Engineer: An aspartate near the target's N-terminus meets both CDR1 and CDR3 of the starting nanobody, in a mostly helical site rich in acidic side chains. The target is an Hpt domain-containing protein from Eubacteriales.

Target sequence: MDKEVFLALLEDSGVNISQALGRFMGNEALFLSFIGKLPEKLQFEPILQALEQEDEEEFYMRVHGLKGMAGNLSIESIHDCAQAILVEFRASKFQNKKKLLSLVEEARRESESLSDLIQQYQKEEKA

Starting nanobody: QVQLQESGGGLVQPGGSLRLSCAASGFDIGKRTMNWVRQAPGEGREWVSSIEAIGGRTYYADSVKGRFTIARDNVKNTLYLLMDSLKSDDTAVYYCARLRGLGGASLGKAVSWGQGTQVTVSS

Backbone model:
């Protein structure tokens, strides 16, 4: 797919493109380089394992890291999902695991959608 | 100018079926991710389903998975929601929408909404 289409679809996935480019001082290529590494970094298995094991420190560390990474790249959809998980976790820890799991699965769906888009763009660029 | 017009709502008995339509103008629905969102009386908005532009991958809220199907017709520039096995809990105003993301956390950042169509499931 062409780059203008890719950027439009990043917006549909919740990336604030104008804010991101501002943070990268207009360096679109640098921004896209960081975006290109996201599929490797958007791994949810450690979060799900920490939830299953009720490991408070690991769960918090992983979700907080997700929020920070998303915020740095202006991925508002994933940032807001991670924030919602943290709000629930601070309120109840693992007392409401069903709700926490639902929120984590929402973040995972957003991340998988975004990763697939990035990987599709990369595959067509390399071909 | 972007416009979204929902239709096809109505009163239906539990177990019944409806097909909602959303006619779009001012943009090509085949080139954007499209969403269905619903709002029951006195409740917040709930994301229902999405269809992606590339590859046409579909996503569903757990509450509707297996019962609802999102589809589109790019020639008619129309989005559909096929609803089967309707329950009283499905009673809501249904909106088609362009969002920034998919899922409940993205509802506060909608790009555009239709006016909605009422679905009422009552015996």
């Amino acid at each position: 797919m062409d780059k203008e289409v890719f950027l439009a679809l990043l917006e549909d996935s919740g990336v604030n493109i104008s804010q991101a480019l501002g943070r990268f001082m207009g360096n679109e290529a640098l921004f896209l380089s960081f975006i290109g590494k996201l599929p490797e970094k958007l791994q949810f298995e450690p979060i799900l394992q920490a939830l299953e094991q009720e490991d408070e420190e690991e769960f918090y560390m992983r979700v907080h890291g997700l929020k920070g990474m998303a915020g740095n790249l202006s991925i508002e959809s994933i940032h807001d999902c991670a924030q919602a998980i943290l709000v629930e976790f601070r309120a109840s820890k693992f007392q409401n695991k069903k709700k926490l799991l639902s929120l984590v699965e929402e973040a995972r769906r957003e991340s998988e959608s975004l990763s697939d888009l990035i990987q599709q763009y990369q595959k067509e660029e390399k071909a | 100018q972007v416009q979204l017009q929902e239709s096809g709502g109505g009163l239906v008995q539990p177990g019944g079926s409806l097909r909602l339509s959303c006619a779009a103008s001012g943009f090509d629905i085949g080139k954007r991710t499209m969403n269905w969102v619903r709002q029951a009386p006195g409740e917040g908005r709930e994301w229902v389903s999405s269809i992606e532009a590339i590859g046409g991958r579909t996503y569903y809220a757990d509450s509707v998975k297996g019962r609802f199907t999102i589809a589109r017709d790019n020639v008619k520039n129309t989005l559909y929601l096929l609803m089967d096995s309707l329950k009283s809990d499905d009673t809501a105003v249904y909106y088609c929408a362009r969002l920034r993301g998919l899922g409940g956390a993205s509802l506060g950042k909608a790009v555009s909404w239709g006016q909605g169509t009422q679905v009422t499931v009552s015996s």

What kind of evidence do we have?

Analyst: Every structure is modelled, and every outcome is a prediction drawn from the computed interface, with nothing measured.

Engineer: In the binder's CDR3, R100 only brushes target E11, D12, S13, G14 and S77. What does R100S do?

Analyst: Predicted binding is reduced, so R100 stays. Serine keeps most of those faint contacts, but binder A105 stops resting on target D80. The arginine's charge may suit this acidic surface even without a steady salt bridge.

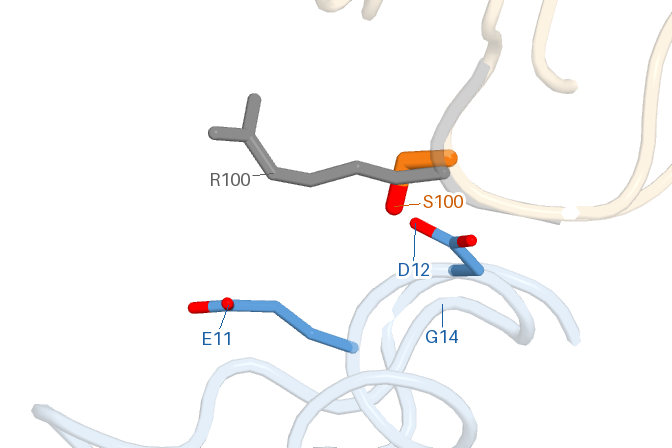
R100S is shown with target E11, D12 and G14, the old side chain in gray, the new one in orange and target residues in blue. Only one of the repeated predictions is pictured each time, with dashes for its possible hydrogen bonds; only those that persist from model to model count as bonds in the text.

Engineer: L102 in CDR3 lies against target E110 and hydrogen-bonds to it through the binder's backbone. How does L102Y fare?

Analyst: The modelled interface deteriorates, and leucine remains. Tyrosine keeps those contacts and adds packing and a hydrogen bond with target S113, while binder R100 gains a salt bridge to target E11. These gains leave the result unexplained.

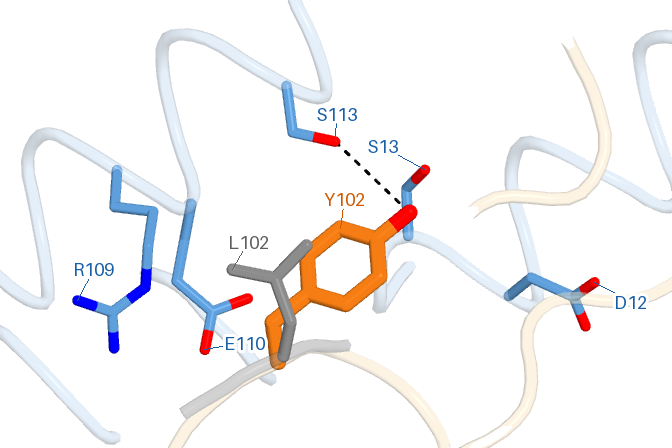
L102Y is shown with target D12, S13, R109, E110 and S113.

Engineer: The backbone of G104, also in CDR3, hydrogen-bonds to target E106. What about G104Q?

Analyst: Predicted binding is stronger, and this variant becomes the parent. Glutamine makes the same bond and no new contact. Being less flexible than glycine, it may help hold the loop in shape.

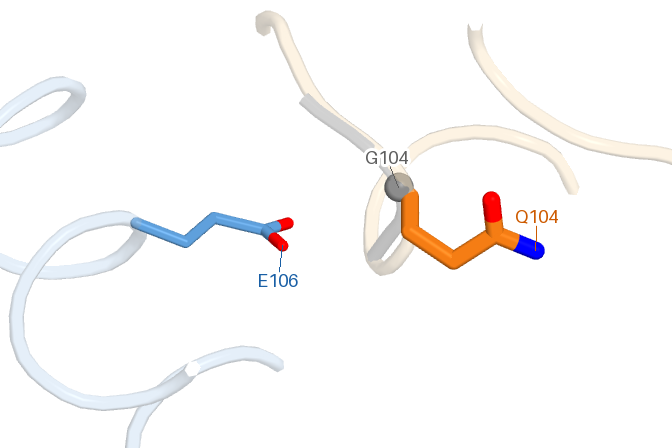
G104Q appears beside target E106.

Engineer: G101 in CDR3 shares a backbone-to-backbone hydrogen bond with target D12. What follows from G101H?

Analyst: Predicted binding is far weaker, so G101 is retained. The variant cannot be placed reliably on the target. Possibly this close backbone approach leaves no room for a histidine ring, or needs a conformation that favors glycine.

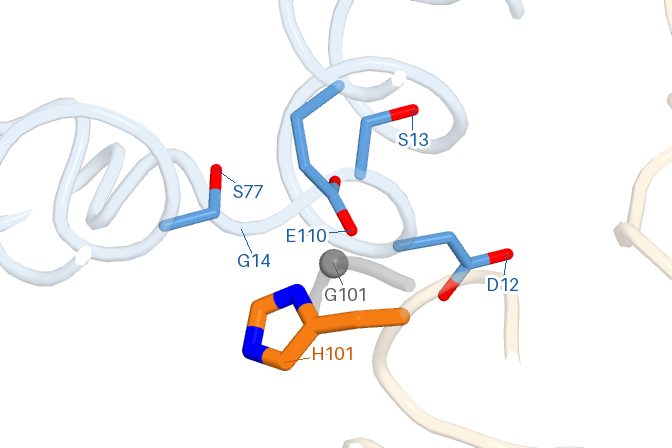
G101H is shown with target D12, S13, G14, S77 and E110.

Engineer: In CDR2, E52 touches target S113 and hydrogen-bonds to it. How does E52P compare with the parent?

Analyst: The modelled interface improves, and P52 joins Q104 in the parent. Proline only grazes S113, but binder I54 now meets target L117, and target E112 gains packing from binder R57 and a hydrogen bond from binder Y59. Binder I54 and K109 lose their packing against target L9 and E76, respectively. Removing a negative charge near an acidic helix may help, as may stiffening the loop.

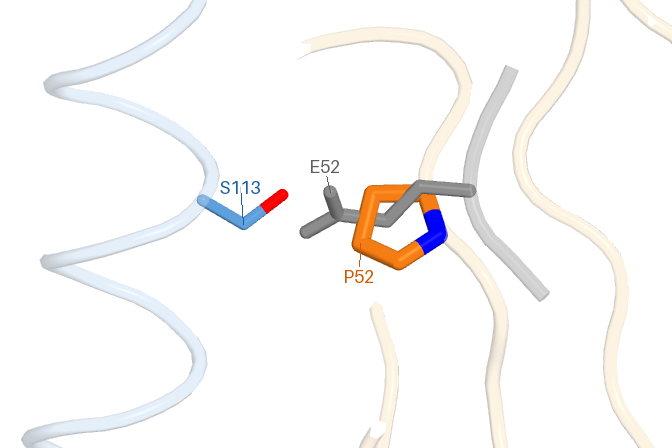
E52P appears beside target S113.

Engineer: G55 in CDR2 makes only slight contact with target D116. And G55Y?

Analyst: That mutation is computed to be strongly unfavorable and is dropped. Tyrosine packs and hydrogen-bonds with target D116 and Q120, while binder Y59 loses its packing against target E112. The new contacts may come at the cost of distorting CDR2.

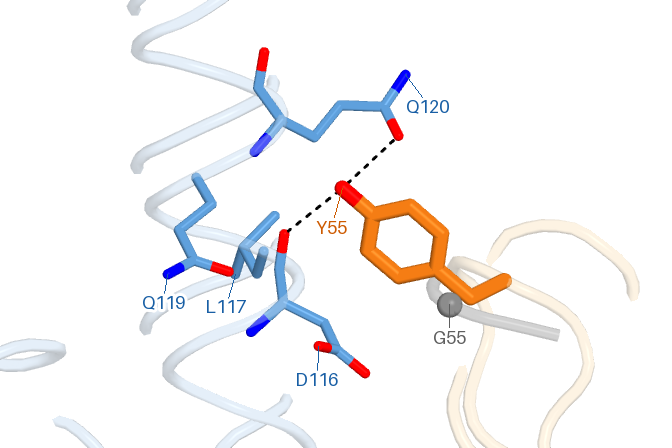
G55Y is shown with target D116, L117, Q119 and Q120.

Engineer: In the current parent, R32 of CDR1 just skims target A8, L9 and D12. What happens with R32K?

Analyst: Predicted binding is essentially unchanged, and the parent keeps arginine. Lysine skims D12, which gains a hydrogen bond from binder T33 and loses a salt bridge with binder R98. Those shifts may roughly cancel.

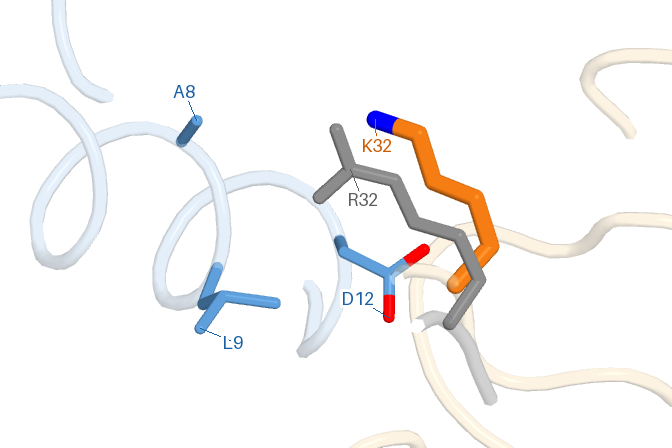
R32K is drawn with target A8, L9 and D12.

Engineer: Y59 in CDR2 rests against target R109 and E112, with a hydrogen bond to E112. What does Y59A do?

Analyst: The modelled interface deteriorates sharply, so tyrosine stays. Alanine hardly reaches R109 and loses E112, while binder I54 and L102 lose packing against target L117 and R109, respectively. The ring probably supplies a broad surface for those long charged side chains, with its hydroxyl securing the carboxylate.

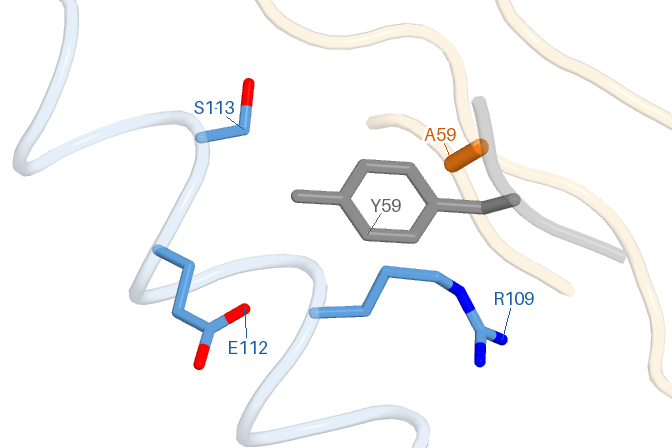
Y59A is shown with target R109, E112 and S113.

Engineer: Binder L102 now lies against both R109 and E110 of the target, keeping its backbone bond to E110. How about L102V?

Analyst: Predicted binding is weaker, and the parent stands. Valine preserves those contacts and adds target S113, but binder Y59 loses packing with target E112, and binder R98 its salt bridge to target D12. Since tyrosine also does worse, leucine's particular shape may fit best.

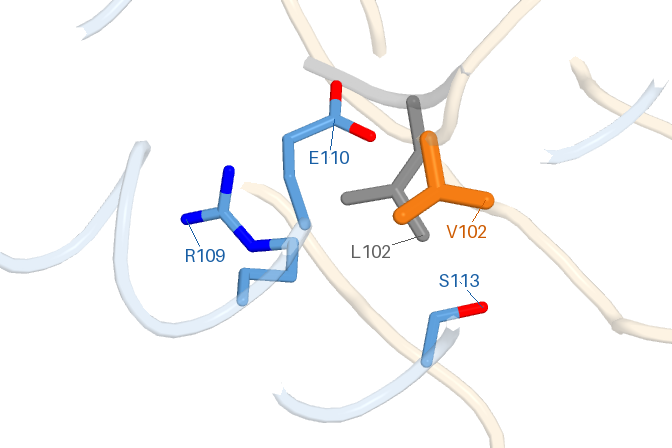
L102V appears with target R109, E110 and S113.

Engineer: T33 in CDR1 uses its backbone to hydrogen-bond to target D12. What comes of T33I?

Analyst: The mutation is computed to be about neutral and is not carried forward. Isoleucine keeps the bond and packs against target D12 and S13, while binder R98 loses its salt bridge to D12. A contact made through the backbone plausibly tolerates either side chain.

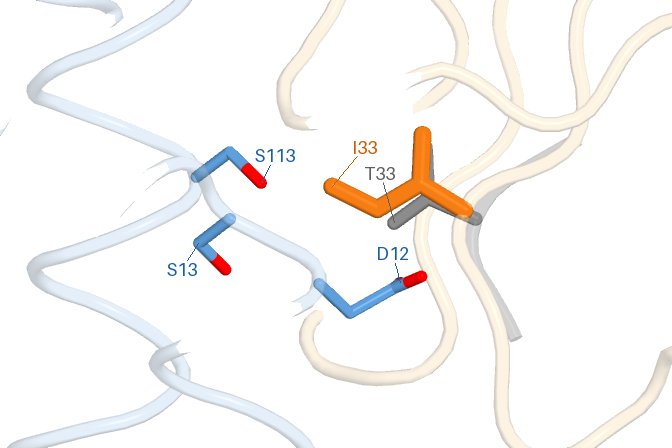
T33I is drawn with target D12, S13 and S113.

Engineer: R57 in CDR2 lies along target E112 and forms salt bridges with it and target D116. What about R57K?

Analyst: The modelled interface is about as good as before, and R57 remains. Lysine reproduces the packing and both salt bridges, suggesting that either long, positive side chain serves here.

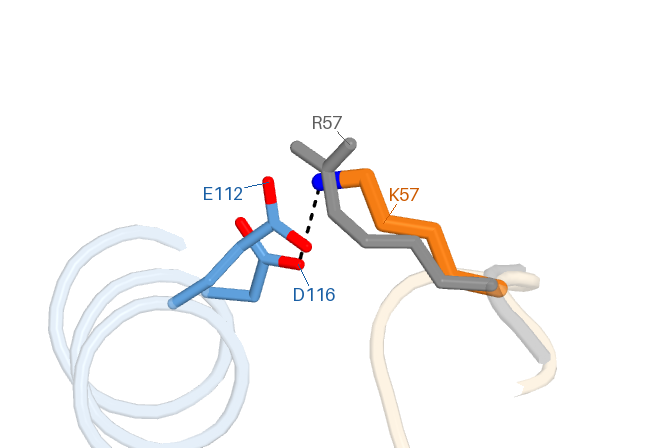
R57K is shown with target E112 and D116.

Engineer: G103 in CDR3 lightly touches target E106 and E110. How does G103S fare?

Analyst: Predicted binding is effectively unchanged, so glycine stays. Serine packs against both glutamates and hydrogen-bonds to E110 through backbone and side chain. Binder A105, however, loses its backbone bond to target E106, which may offset the gains.

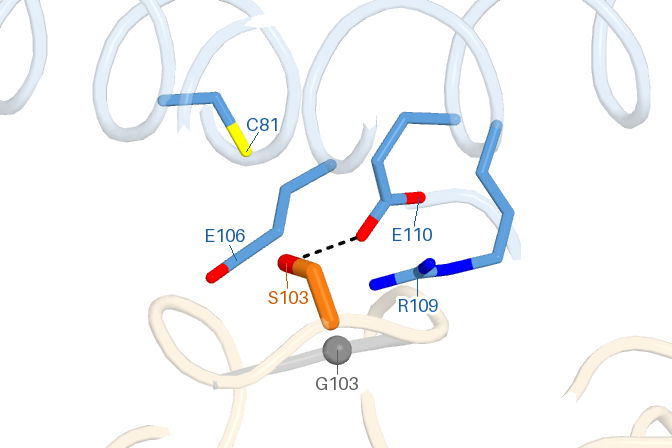
G103S appears with target C81, E106, R109 and E110.

Engineer: Returning to binder R57 and its salt bridges with target E112 and D116, what does R57G do?

Analyst: Predicted binding is greatly reduced, and the variant is set aside. Glycine makes no lasting contact with the target. Together with the lysine result, this points to positive charge reaching the two carboxylates as the important feature.

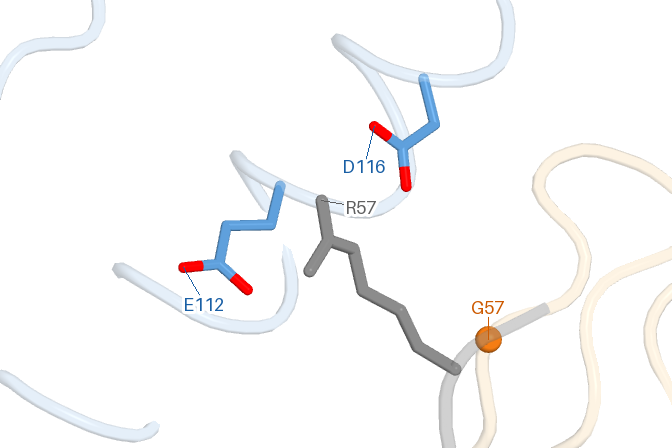
R57G is shown with target E112 and D116.

Engineer: Binder G55 still sits at the edge of contact with target D116. What happens with G55D?

Analyst: The modelled interface deteriorates markedly, so G55 is kept. Aspartate merely brushes target Q120, and binder Y59 loses both its packing and its hydrogen bond with target E112. Charge repulsion may contribute, but the similar outcome with neutral tyrosine suggests that the loop needs glycine's small size or backbone freedom.

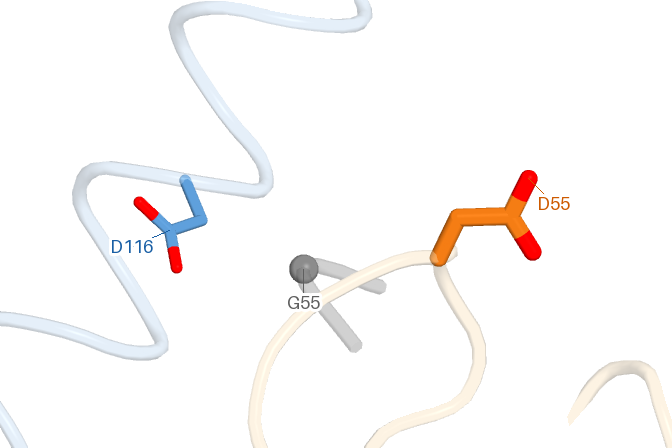
G55D appears beside target D116.

Engineer: Binder S106, in CDR3, hydrogen-bonds to target E110. What is the result of S106R?

Analyst: Predicted binding is improved, and R106 enters the parent. Arginine gives up that bond, lies against target E76 and S77, and forms a salt bridge with target D80. Elsewhere, binder R32 and T33 gain contacts with target D12, while binder R98 and K109 lose salt bridges to target D12 and E76, respectively. The benefit likely comes from reaching the acidic patch with a long, positive side chain.

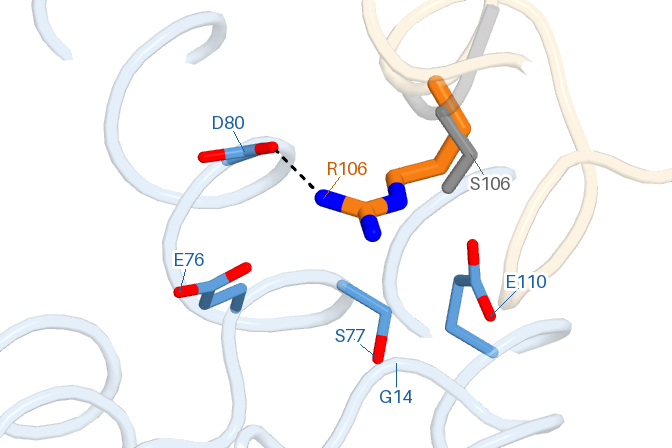
S106R is drawn with target G14, E76, S77, D80 and E110.

Engineer: With binder R106 against target E76 and S77 and paired with D80, how does R106N compare?

Analyst: It is computed to be highly unfavorable, so arginine stays. Asparagine touches S77 and restores the hydrogen bond to target E110, but loses the D80 salt bridge, and binder A105 no longer rests on D80. As with serine, a neutral hydrogen bond seems a poor substitute for arginine's charge and reach.

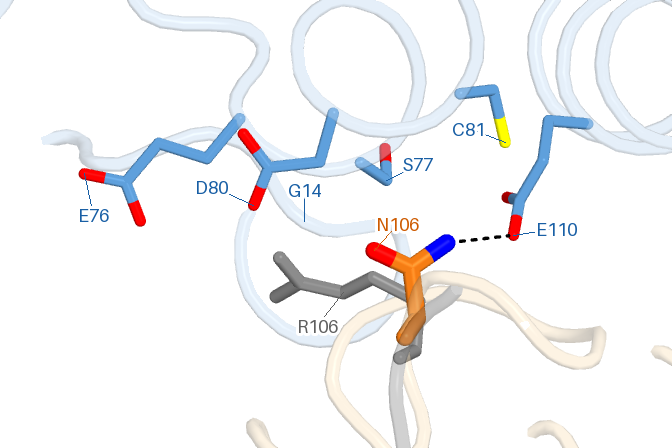
R106N is shown with target G14, E76, S77, D80, C81 and E110.

Engineer: Which design is best overall?

Analyst: The one carrying E52P, G104Q and S106R. Its predicted binding is far stronger than the starting nanobody's, and its interface is modelled with confidence.

Final sequence: QVQLQESGGGLVQPGGSLRLSCAASGFDIGKRTMNWVRQAPGEGREWVSSIPAIGGRTYYADSVKGRFTIARDNVKNTLYLLMDSLKSDDTAVYYCARLRGLGQARLGKAVSWGQGTQVTVSS

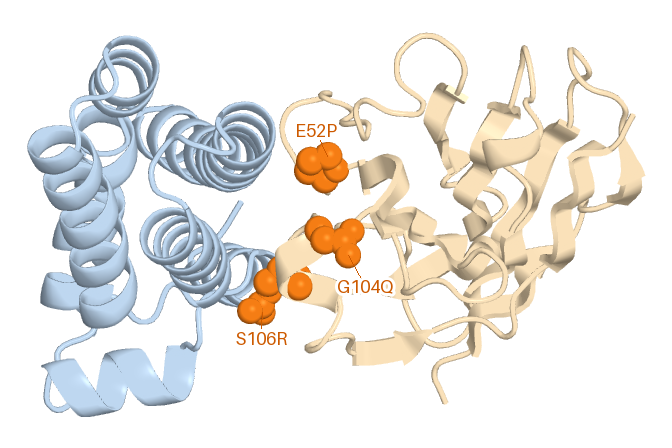
The whole final complex shows the target in pale blue and the binder in pale orange, with side chains that differ from the start as orange spheres.

Engineer: What does this target want from a binder?

Analyst: The predictions favor long, positive side chains that reach its carboxylates: arginine or lysine at binder position 57 for target E112 and D116, and arginine at binder 106 for target D80. They also favor binder Y59 against target R109 and E112, and binder L102 against target R109 and E110.

Backbone hydrogen bonds run from binder T33 and G101 to target D12, and from binder Q104 and A105 to target E106. In the binder's loops, P52, R100 and Q104 are preferred despite little side-chain contact, while positions 32, 33 and 103 tolerate the substitutions tried.

The predictions argue against replacing binder G55 or G101, stripping the ring from Y59, swapping L102 for tyrosine or valine, or removing the positive charge at 57, 100 or 106. Extra contacts alone are an unreliable guide to stronger predicted binding.